Target, tetratricopeptide repeat protein 7B: MAPFSRMCSVHATSIAASRVEQALSEVASSLQSSAPKQGPLHPWMTLAQIWLHAAEVYVGMCKPAEATACTQEAANLFPTSHNVLYMRGQVAELRGNVDEAKRWYEEALSISPTHVKTMQRLQLQRYSLSEKVLRDAVQVNSTAHDVWNSLGEVLQAQSNAAAATECFLTALELEASSPVLPFTIIPRAL

Starting design, a 63-residue minibinder: MREERRREEMEFDFIIAQALIAALKFLKFLLETGGMSKEEIDYFAKIILIQVEAVKRRLERNQ

The two are predicted to dock like this:
Amino acid sequence: MAPFSRMCSVHATSIAASRVEQALSEVASSLQSSAPKQGPLHPWMTLAQIWLHAAEVYVGMCKPAEATACTQEAANLFPTSHNVLYMRGQVAELRGNVDEAKRWYEEALSISPTHVKTMQRLQLQRYSLSEKVLRDAVQVNSTAHDVWNSLGEVLQAQSNAAAATECFLTALELEASSPVLPFTIIPRAL
Amino acid sequence: MREERRREEMEFDFIIAQALIAALKFLKFLLETGGMSKEEIDYFAKIILIQVEAVKRRLERNQ
Repeated sequence: MAPFSRMCSVHATSIAASRVEQALSEVASSLQSSAPKQGPLHPWMTLAQIWLHAAEVYVGMCKPAEATACTQEAANLFPTSHNVLYMRGQVAELRGNVDEAKRWYEEALSISPTHVKTMQRLQLQRYSLSEKVLRDAVQVNSTAHDVWNSLGEVLQAQSNAAAATECFLTALELEASSPVLPFTIIPRAL
Repeated sequence: MREERRREEMEFDFIIAQALIAALKFLKFLLETGGMSKEEIDYFAKIILIQVEAVKRRLERNQ
């Protein structure tokens, strides 16, 4: 049976191949933060990374059981990898288990404090919580223009421009209809 | 976009994902038996990852 090396020649020189090499480098770096492994480590690291990519695909398809199975295969190889913990967080989010997802993400950051994807997920959860609180606040006091403005800022941070604009316009309308206290001109040198 | 096209794209991506799982099980088998060189493993992994990237881009476009 011929070796696979002969199959690499046809038009494989693409941006996708460069992205593949970058992804392998990132996985190798993340796996080296774990306890040392003996023997030929690179092939097992490659297998674990591909299992995690398969899990990511199933998360995108909204198939949490299949994503969990793929993630577990990677965990069987490298149980303390921050990428495994991150993926467990992703599956928990997909299932709607927000508190569980937060715990997985925090554990991933404890192992790799600079994992940008995990930082992003935690920040998005914080914005979602802030939105819920501010929506409750406007239900309590629907004429507080500063609360409407704060809700708009949080929605804008979540890239929901249409909802943010609606909130900002509401805040402006409420501010224009409220009593205006006299302003003293404050020198810029303060 | 028409519902039939979106359903066909999802079915295609699911077939690709199942092929990915089969390829991963085959790679695991080769690693366990010592049937592949380091160069062959690297080449096979690159092919699999190219397919993963293609599926991920398609999923991002449909969301």

The site was mostly helical. It ran from the target's H42, P43, W44 and L47, through I50, W51, H53, V57 and Y58, to M61 and the loop residue K63, with acidic E56, E66 and E73 alongside. The binder laid two helices against it. All structures and binding outcomes here were computed, not measured.

## L31M/E32D

Both replacements fell in the binder's first helix, where L31 packed against the target's P43, W44 and L47, and E32 against W44. Versus the starting design, the variant was predicted to bind more weakly, and it was set aside. No reliable pose emerged. Flexible methionine or shorter aspartate may have covered W44 less well, but their effects could not be separated.

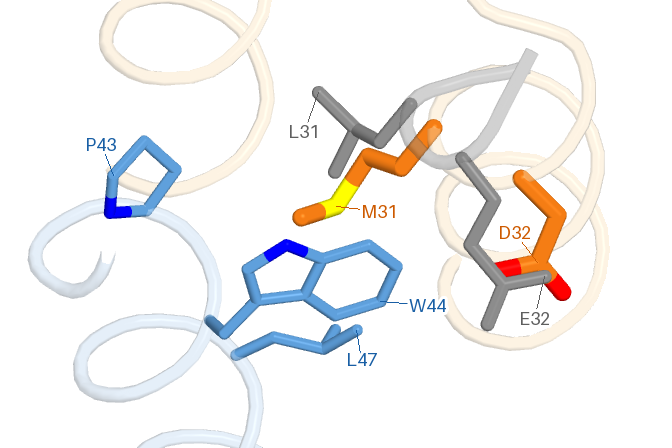
L31M/E32D near target P43, W44 and L47, with old side chains gray, new ones orange and target residues blue. Only one of the repeated predictions is pictured each time, with dashes for its possible hydrogen bonds; the text goes by what most predictions agree on, which may be fewer bonds.

## K28Y/K46M

Binder K28 lay against target L47 and formed a salt bridge with E73, while K46, in the second helix, paired with target E21. It seemed that K28Y/K46M left predicted affinity lower, so the starting design remained the working design. The complex could not be modelled with confidence. Neither new side chain carried a charge, making the loss of the salt bridges a plausible cause.

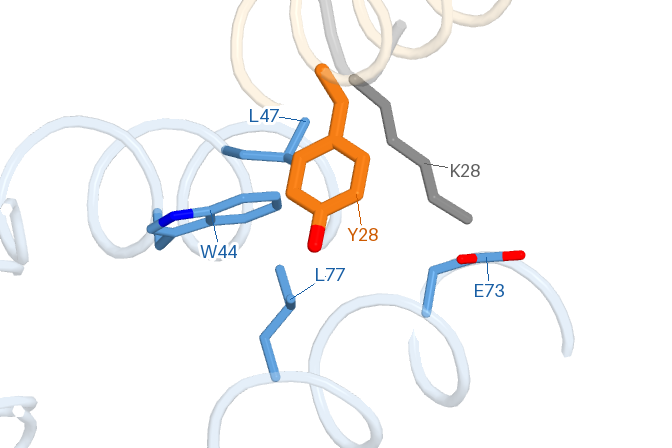
K28Y, overlaid on the earlier pose, with target W44, L47, E73 and L77.

## K38Q/Y43S

In the binder's second helix, K38 only grazed target H42, and Y43 had no consistent partner. K38Q/Y43S was predicted to be favorable for binding and became the working design. The pose moved and Q38 packed against target P43, while S43 made no lasting contact. Neutral glutamine may have settled beside proline more easily than lysine, though removing the tyrosine could also have helped.

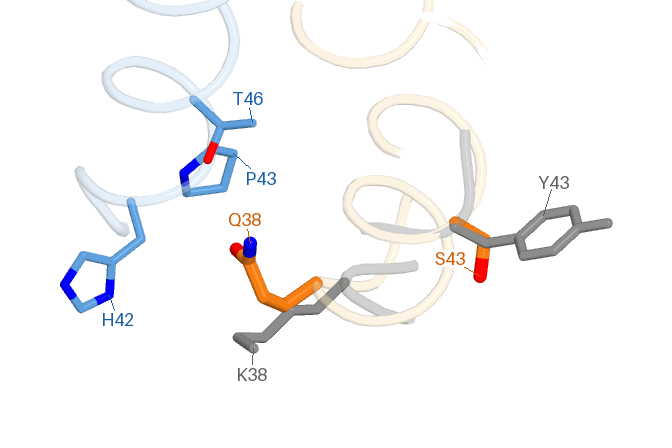
K38Q/Y43S in the new pose, with target H42, P43 and T46.

## L24M/L59R

Binder L24 rested on target I50 and W51, and L59, late in the second helix, on V57, G60 and M61. The L24M/L59R variant, set against the working design, was a much weaker binder in the prediction and was dropped. Its placement was uncertain. Arginine brought a charge to a nonpolar patch, a likely cost, although methionine may also have fitted W51 poorly.

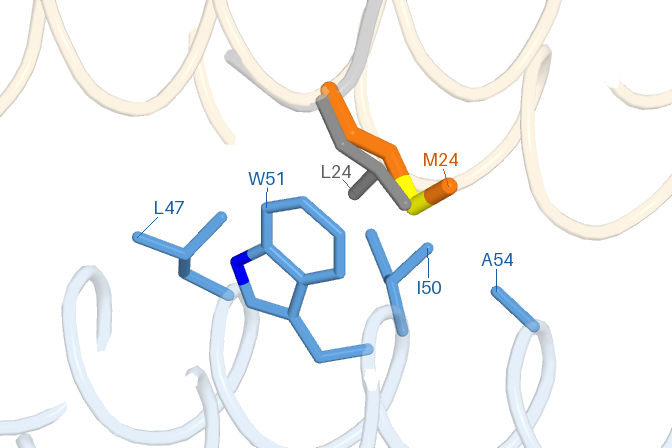
L24M, overlaid on the earlier pose, with target L47, I50, W51 and A54.

## K25Q/L31V

Binder K25 lay along target W51, and L31 still covered P43, W44 and L47. Taken as a pair, K25Q/L31V appeared to disfavor modelled binding strongly and was not kept. There was no dependable structure to inspect. Glutamine gave up a positive charge beside an aromatic ring, and valine is shorter than leucine and less suited to helices; either could have mattered.

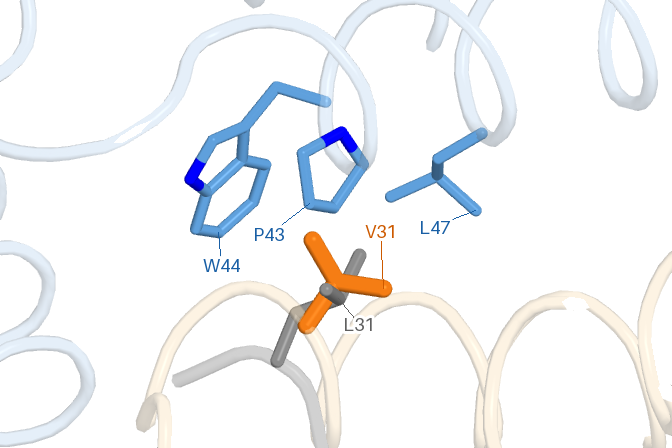
L31V, overlaid on the earlier pose, with target P43, W44 and L47.

## A17L

A17, in the binder's first helix, touched target Y58 and M61. Versus the working design, the A17L variant was predicted to bind far more tightly, and it was carried forward. Leucine kept both partners and reached V57, probably filling hydrophobic space that alanine left open. As the pose adjusted, binder F14 gained packing on target E66, and binder E53 hydrogen-bonded to target H53. Binder L31, I41 and I48 lost their contacts with target L47, P43 and I50, respectively.

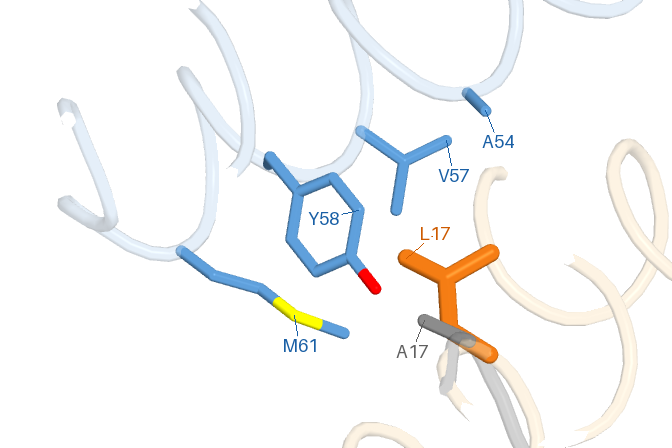
A17L in the new pose, with target A54, V57, Y58 and M61.

## L17F/A23R

Binder L17 now sat against target V57, Y58 and M61, whereas A23, further along the same helix, had no regular contact. It seemed that L17F/A23R left predicted affinity much lower, and the pair was discarded. No convincing pose was found. The rigid ring may have been too large for the space leucine filled, or arginine may have disturbed the binder's own packing.

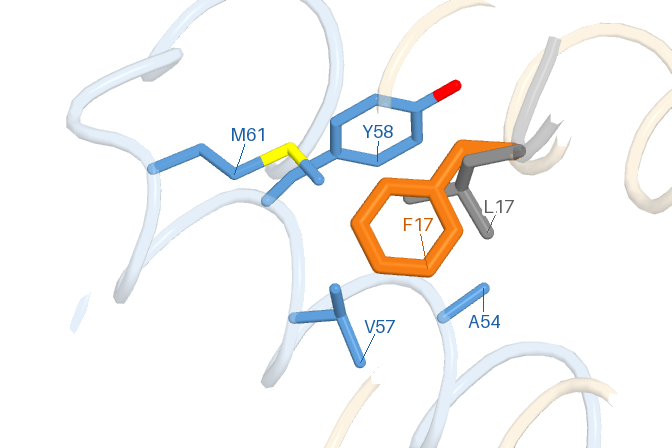
L17F, overlaid on the earlier pose, with target A54, V57, Y58 and M61.

## L31Y

Binder L31 at this stage touched target P43 and W44. L31Y was computed to be highly unfavorable for binding, so leucine stayed. The variant had no trustworthy pose. With only one replacement, the loss belonged to tyrosine, whose bulk may have been hard to accommodate in this particular design.

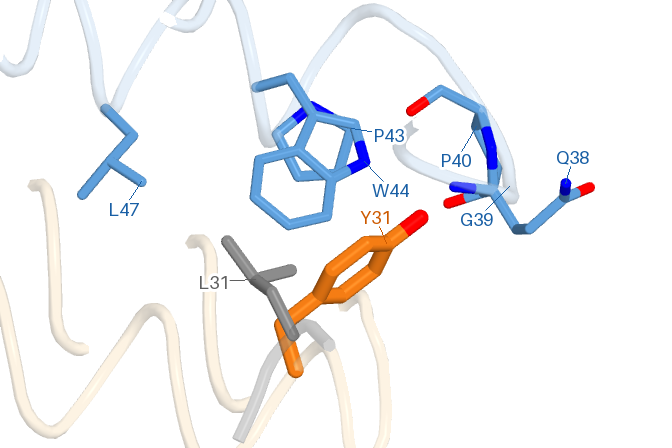
L31Y, overlaid on the earlier pose, with target residues including P43, W44 and L47.

## Q18D/L31F

Q18, in the binder's first helix, brushed target Y58, while L31 packed on P43 and W44. The Q18D/L31F variant, set against the working design, was expected to be a far weaker binder and was rejected. Its binding mode was unresolved. Phenylalanine may have posed the same problem of bulk as tyrosine, but aspartate, charged and poor at forming helices, was another suspect.

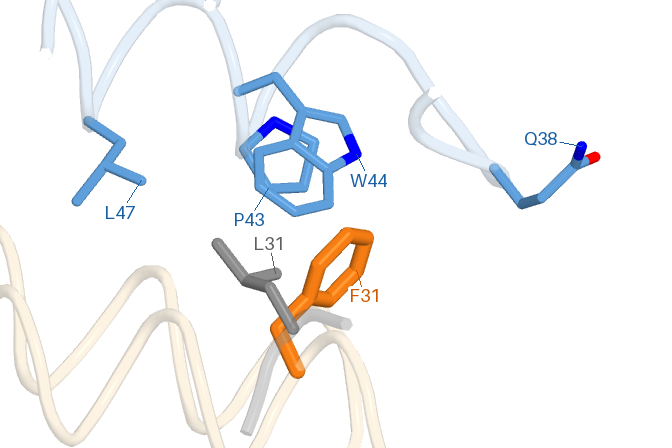
L31F, overlaid on the earlier pose, with target Q38, P43, W44 and L47.

## F14Y/D42S

Binder F14, in the first helix, packed against target Y58, M61, K63 and E66; D42, in the second, only skimmed H42. Taken together, F14Y/D42S appeared to favor predicted binding, and the variant became the working design. In a shifted pose, Y14 kept all four partners and added a hydrogen bond to E66, while S42 stayed marginal. A ring tipped with a hydroxyl plausibly suited this boundary between nonpolar and charged surface, though it was never tested alone.

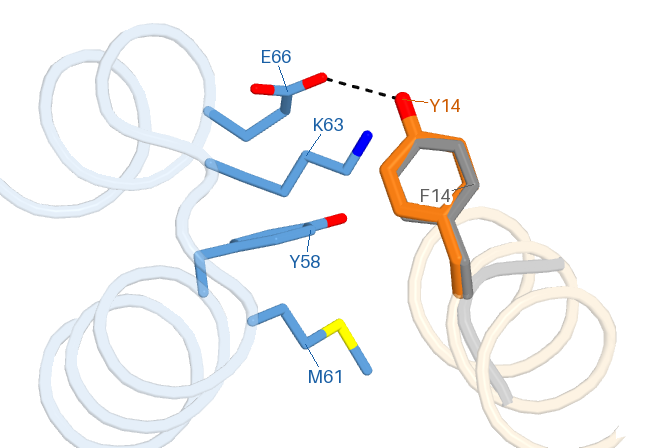
F14Y in the new pose, with target Y58, M61, K63 and E66.

## L27A/I41A

Binder L27, in the first helix, had only a glancing contact with target L47, and I41, in the second, had nothing persistent. Versus the working design, the variant was predicted to bind more weakly and was not adopted. Neither alanine engaged the target. The binder moved, gaining packing on target L47 and I50 but losing its L17 contact with M61 and its K28 salt bridge to E73. The larger side chains may have supported the interface indirectly, by bracing the helices.

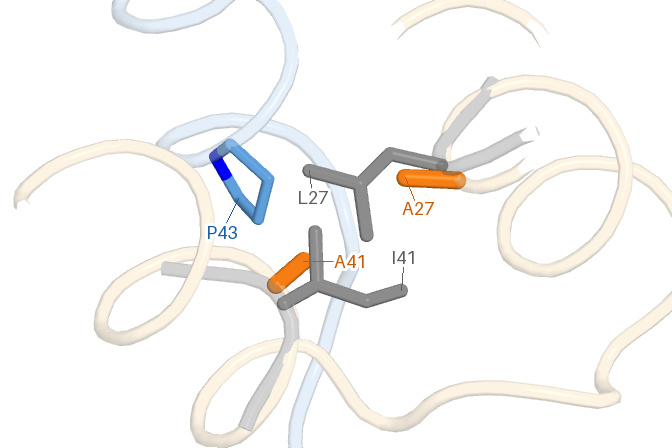
L27A/I41A in the new pose, with target P43.

## L31Y/L59F

Binder L31 covered target P43 and W44, and L59 covered G60 and M61. It seemed that L31Y/L59F left predicted affinity about where it was, so the working design stood. Y31 held only W44, while F59 extended to V57. The altered pose gained packing on target A54, L47 and P43, but binder L17 left M61, E32 left W44 and L49 left H53. These trades may have cancelled out. Tyrosine was tolerated here, perhaps owing to F59 or to the intervening F14Y/D42S.

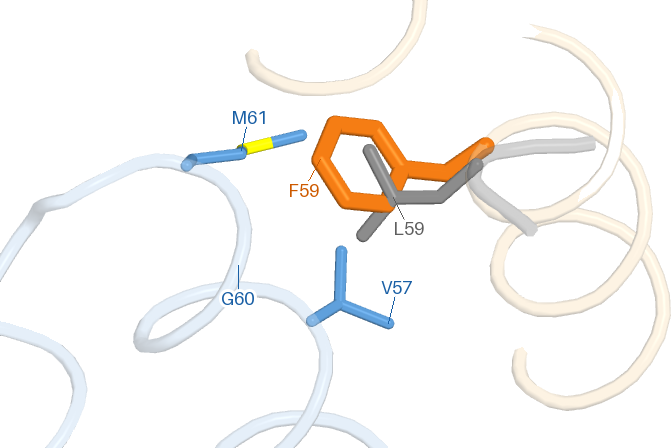
L59F in the new pose, with target V57, G60 and M61.

## L31Y/E32M

Binder L31 and E32 both leaned on target W44, with L31 also reaching P43. L31Y/E32M was predicted to be very unfavorable for binding and went no further. Y31 again held only W44, which M32 hardly reached. At the far end of the helix, binder Y14 lost packing on target E66, and L17 on M61. The pose had apparently shifted without compensating gains.

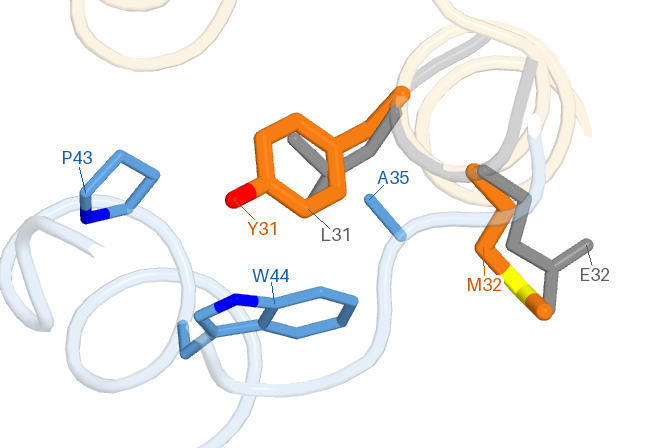
L31Y/E32M in the new pose, with target A35, P43 and W44.

## L24A/L31Y

Binder L24 sat on target I50 and W51, two helical turns from L31 on P43 and W44. The L24A/L31Y variant, set against the working design, was a roughly equivalent binder by prediction and did not displace it. Both positions kept their partners. Binder L17 and I21 gained target A54, and K28 gained W44, although L17 lost M61. The smaller alanine may have let the helix resettle around tyrosine.

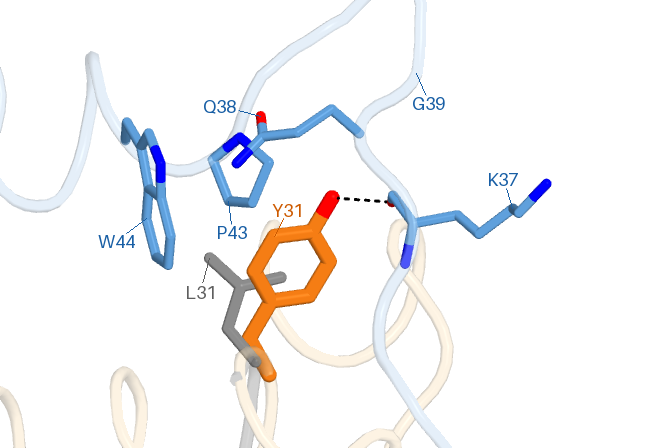
L31Y in the new pose, with target residues including Q38, P43 and W44.

## L17A/K28E

Binder L17 contacted target V57, Y58 and M61, while K28 packed on L47 and paired with E73. Taken jointly, L17A/K28E appeared to disfavor computed binding and was set aside. A17 retained only Y58. E28 still touched L47 but placed a negative charge near E73. Lost packing and repulsion probably outweighed the new contacts of binder L27 with target L47, and of binder K56 with target H53 and E56.

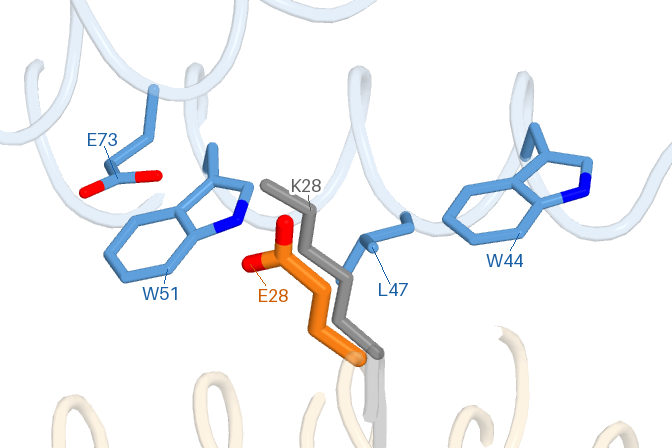
K28E in the new pose, with target W44, L47, W51 and E73.

## L20I/R57G

Neither L20, in the binder's first helix, nor R57, in its second, held a stable contact with the target. Versus the working design, the variant was predicted to bind less tightly and was dropped. The new residues also stayed clear, while binder V55 gained target V57 and binder L49 lost I50. These contacts explained little. Glycine, and to a lesser degree isoleucine, may have destabilized the helices.

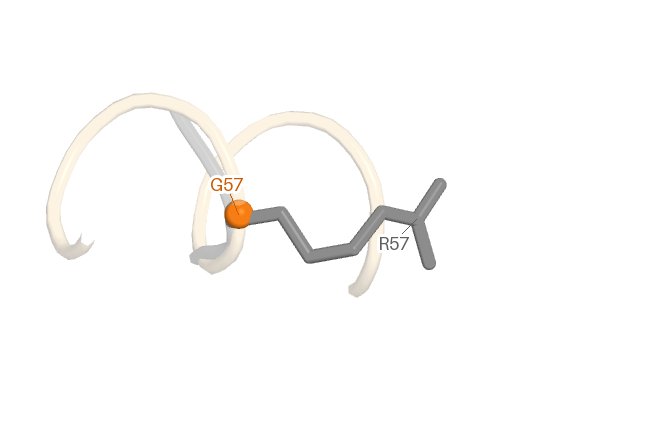
R57G in the new pose, with no target residue near enough to draw.

## L31N

Binder L31 again began against target P43 and W44. It seemed that L31N left predicted affinity lower, and leucine was retained. N31 made no sustained contact, probably being too short and polar for those rings. The binder shifted toward the target's L31, T46 and I50, but binder Y14, L17 and E32 lost packing on target E66, M61 and W44, respectively.

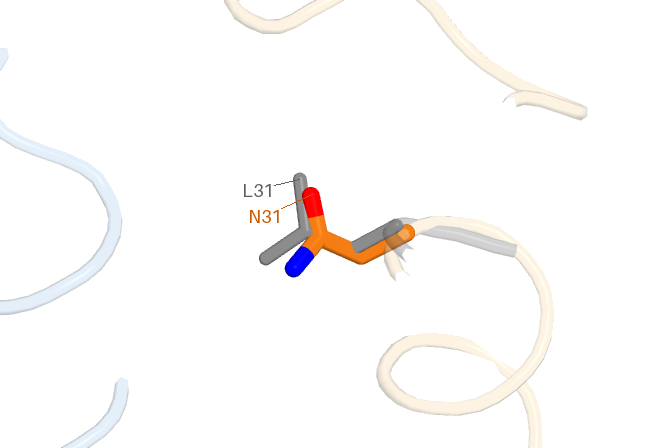
L31N in the new pose, with no target residue near enough to draw.

## The design and its interface

The best design overall carried F14Y/A17L/K38Q/D42S/Y43S. It had a confidently modelled interface and was predicted to bind far better than the start.

Final design: MREERRREEMEFDYIILQALIAALKFLKFLLETGGMSQEEISSFAKIILIQVEAVKRRLERNQ

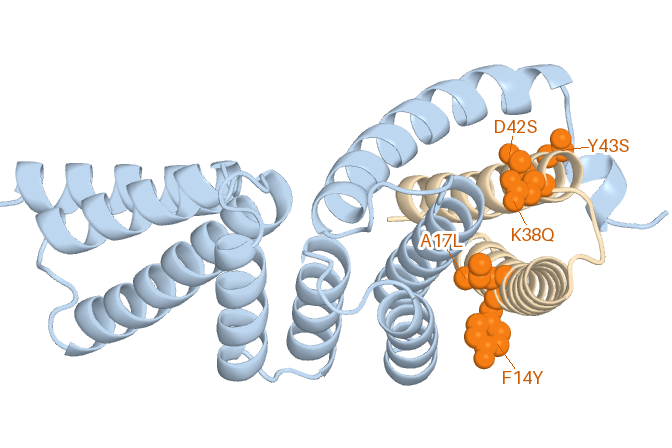
The final complex, with the target pale blue, the binder pale orange and the changed side chains as orange spheres.

The predictions favored a hydrophobic stripe along the binder's first helix. The clearest preference was leucine at 17, against target V57, Y58 and M61. Beside it, tyrosine at 14 offered both packing and a hydrogen bond to target E66. Binder I21, L24 and K25 covered target W51, although alanine at 24 was tolerated alongside Y31. Leucine was the dependable choice at 31, over target P43 and W44; tyrosine at best broke even, in combination.

On the second helix, the favored design placed Q38 on target P43, nonpolar L49 and V52 around H53, and L59 on G60 and M61. Lysines at binder positions 28 and 56 complemented target E73 and E56.

The predictions argued against asparagine at binder position 31. More tentatively, since these came in pairs, they disfavored losing the positive charge at 28, alanine or phenylalanine at 17, arginine at 59, glycine within a helix, and trimming hydrophobic residues merely because they scarcely touched the target.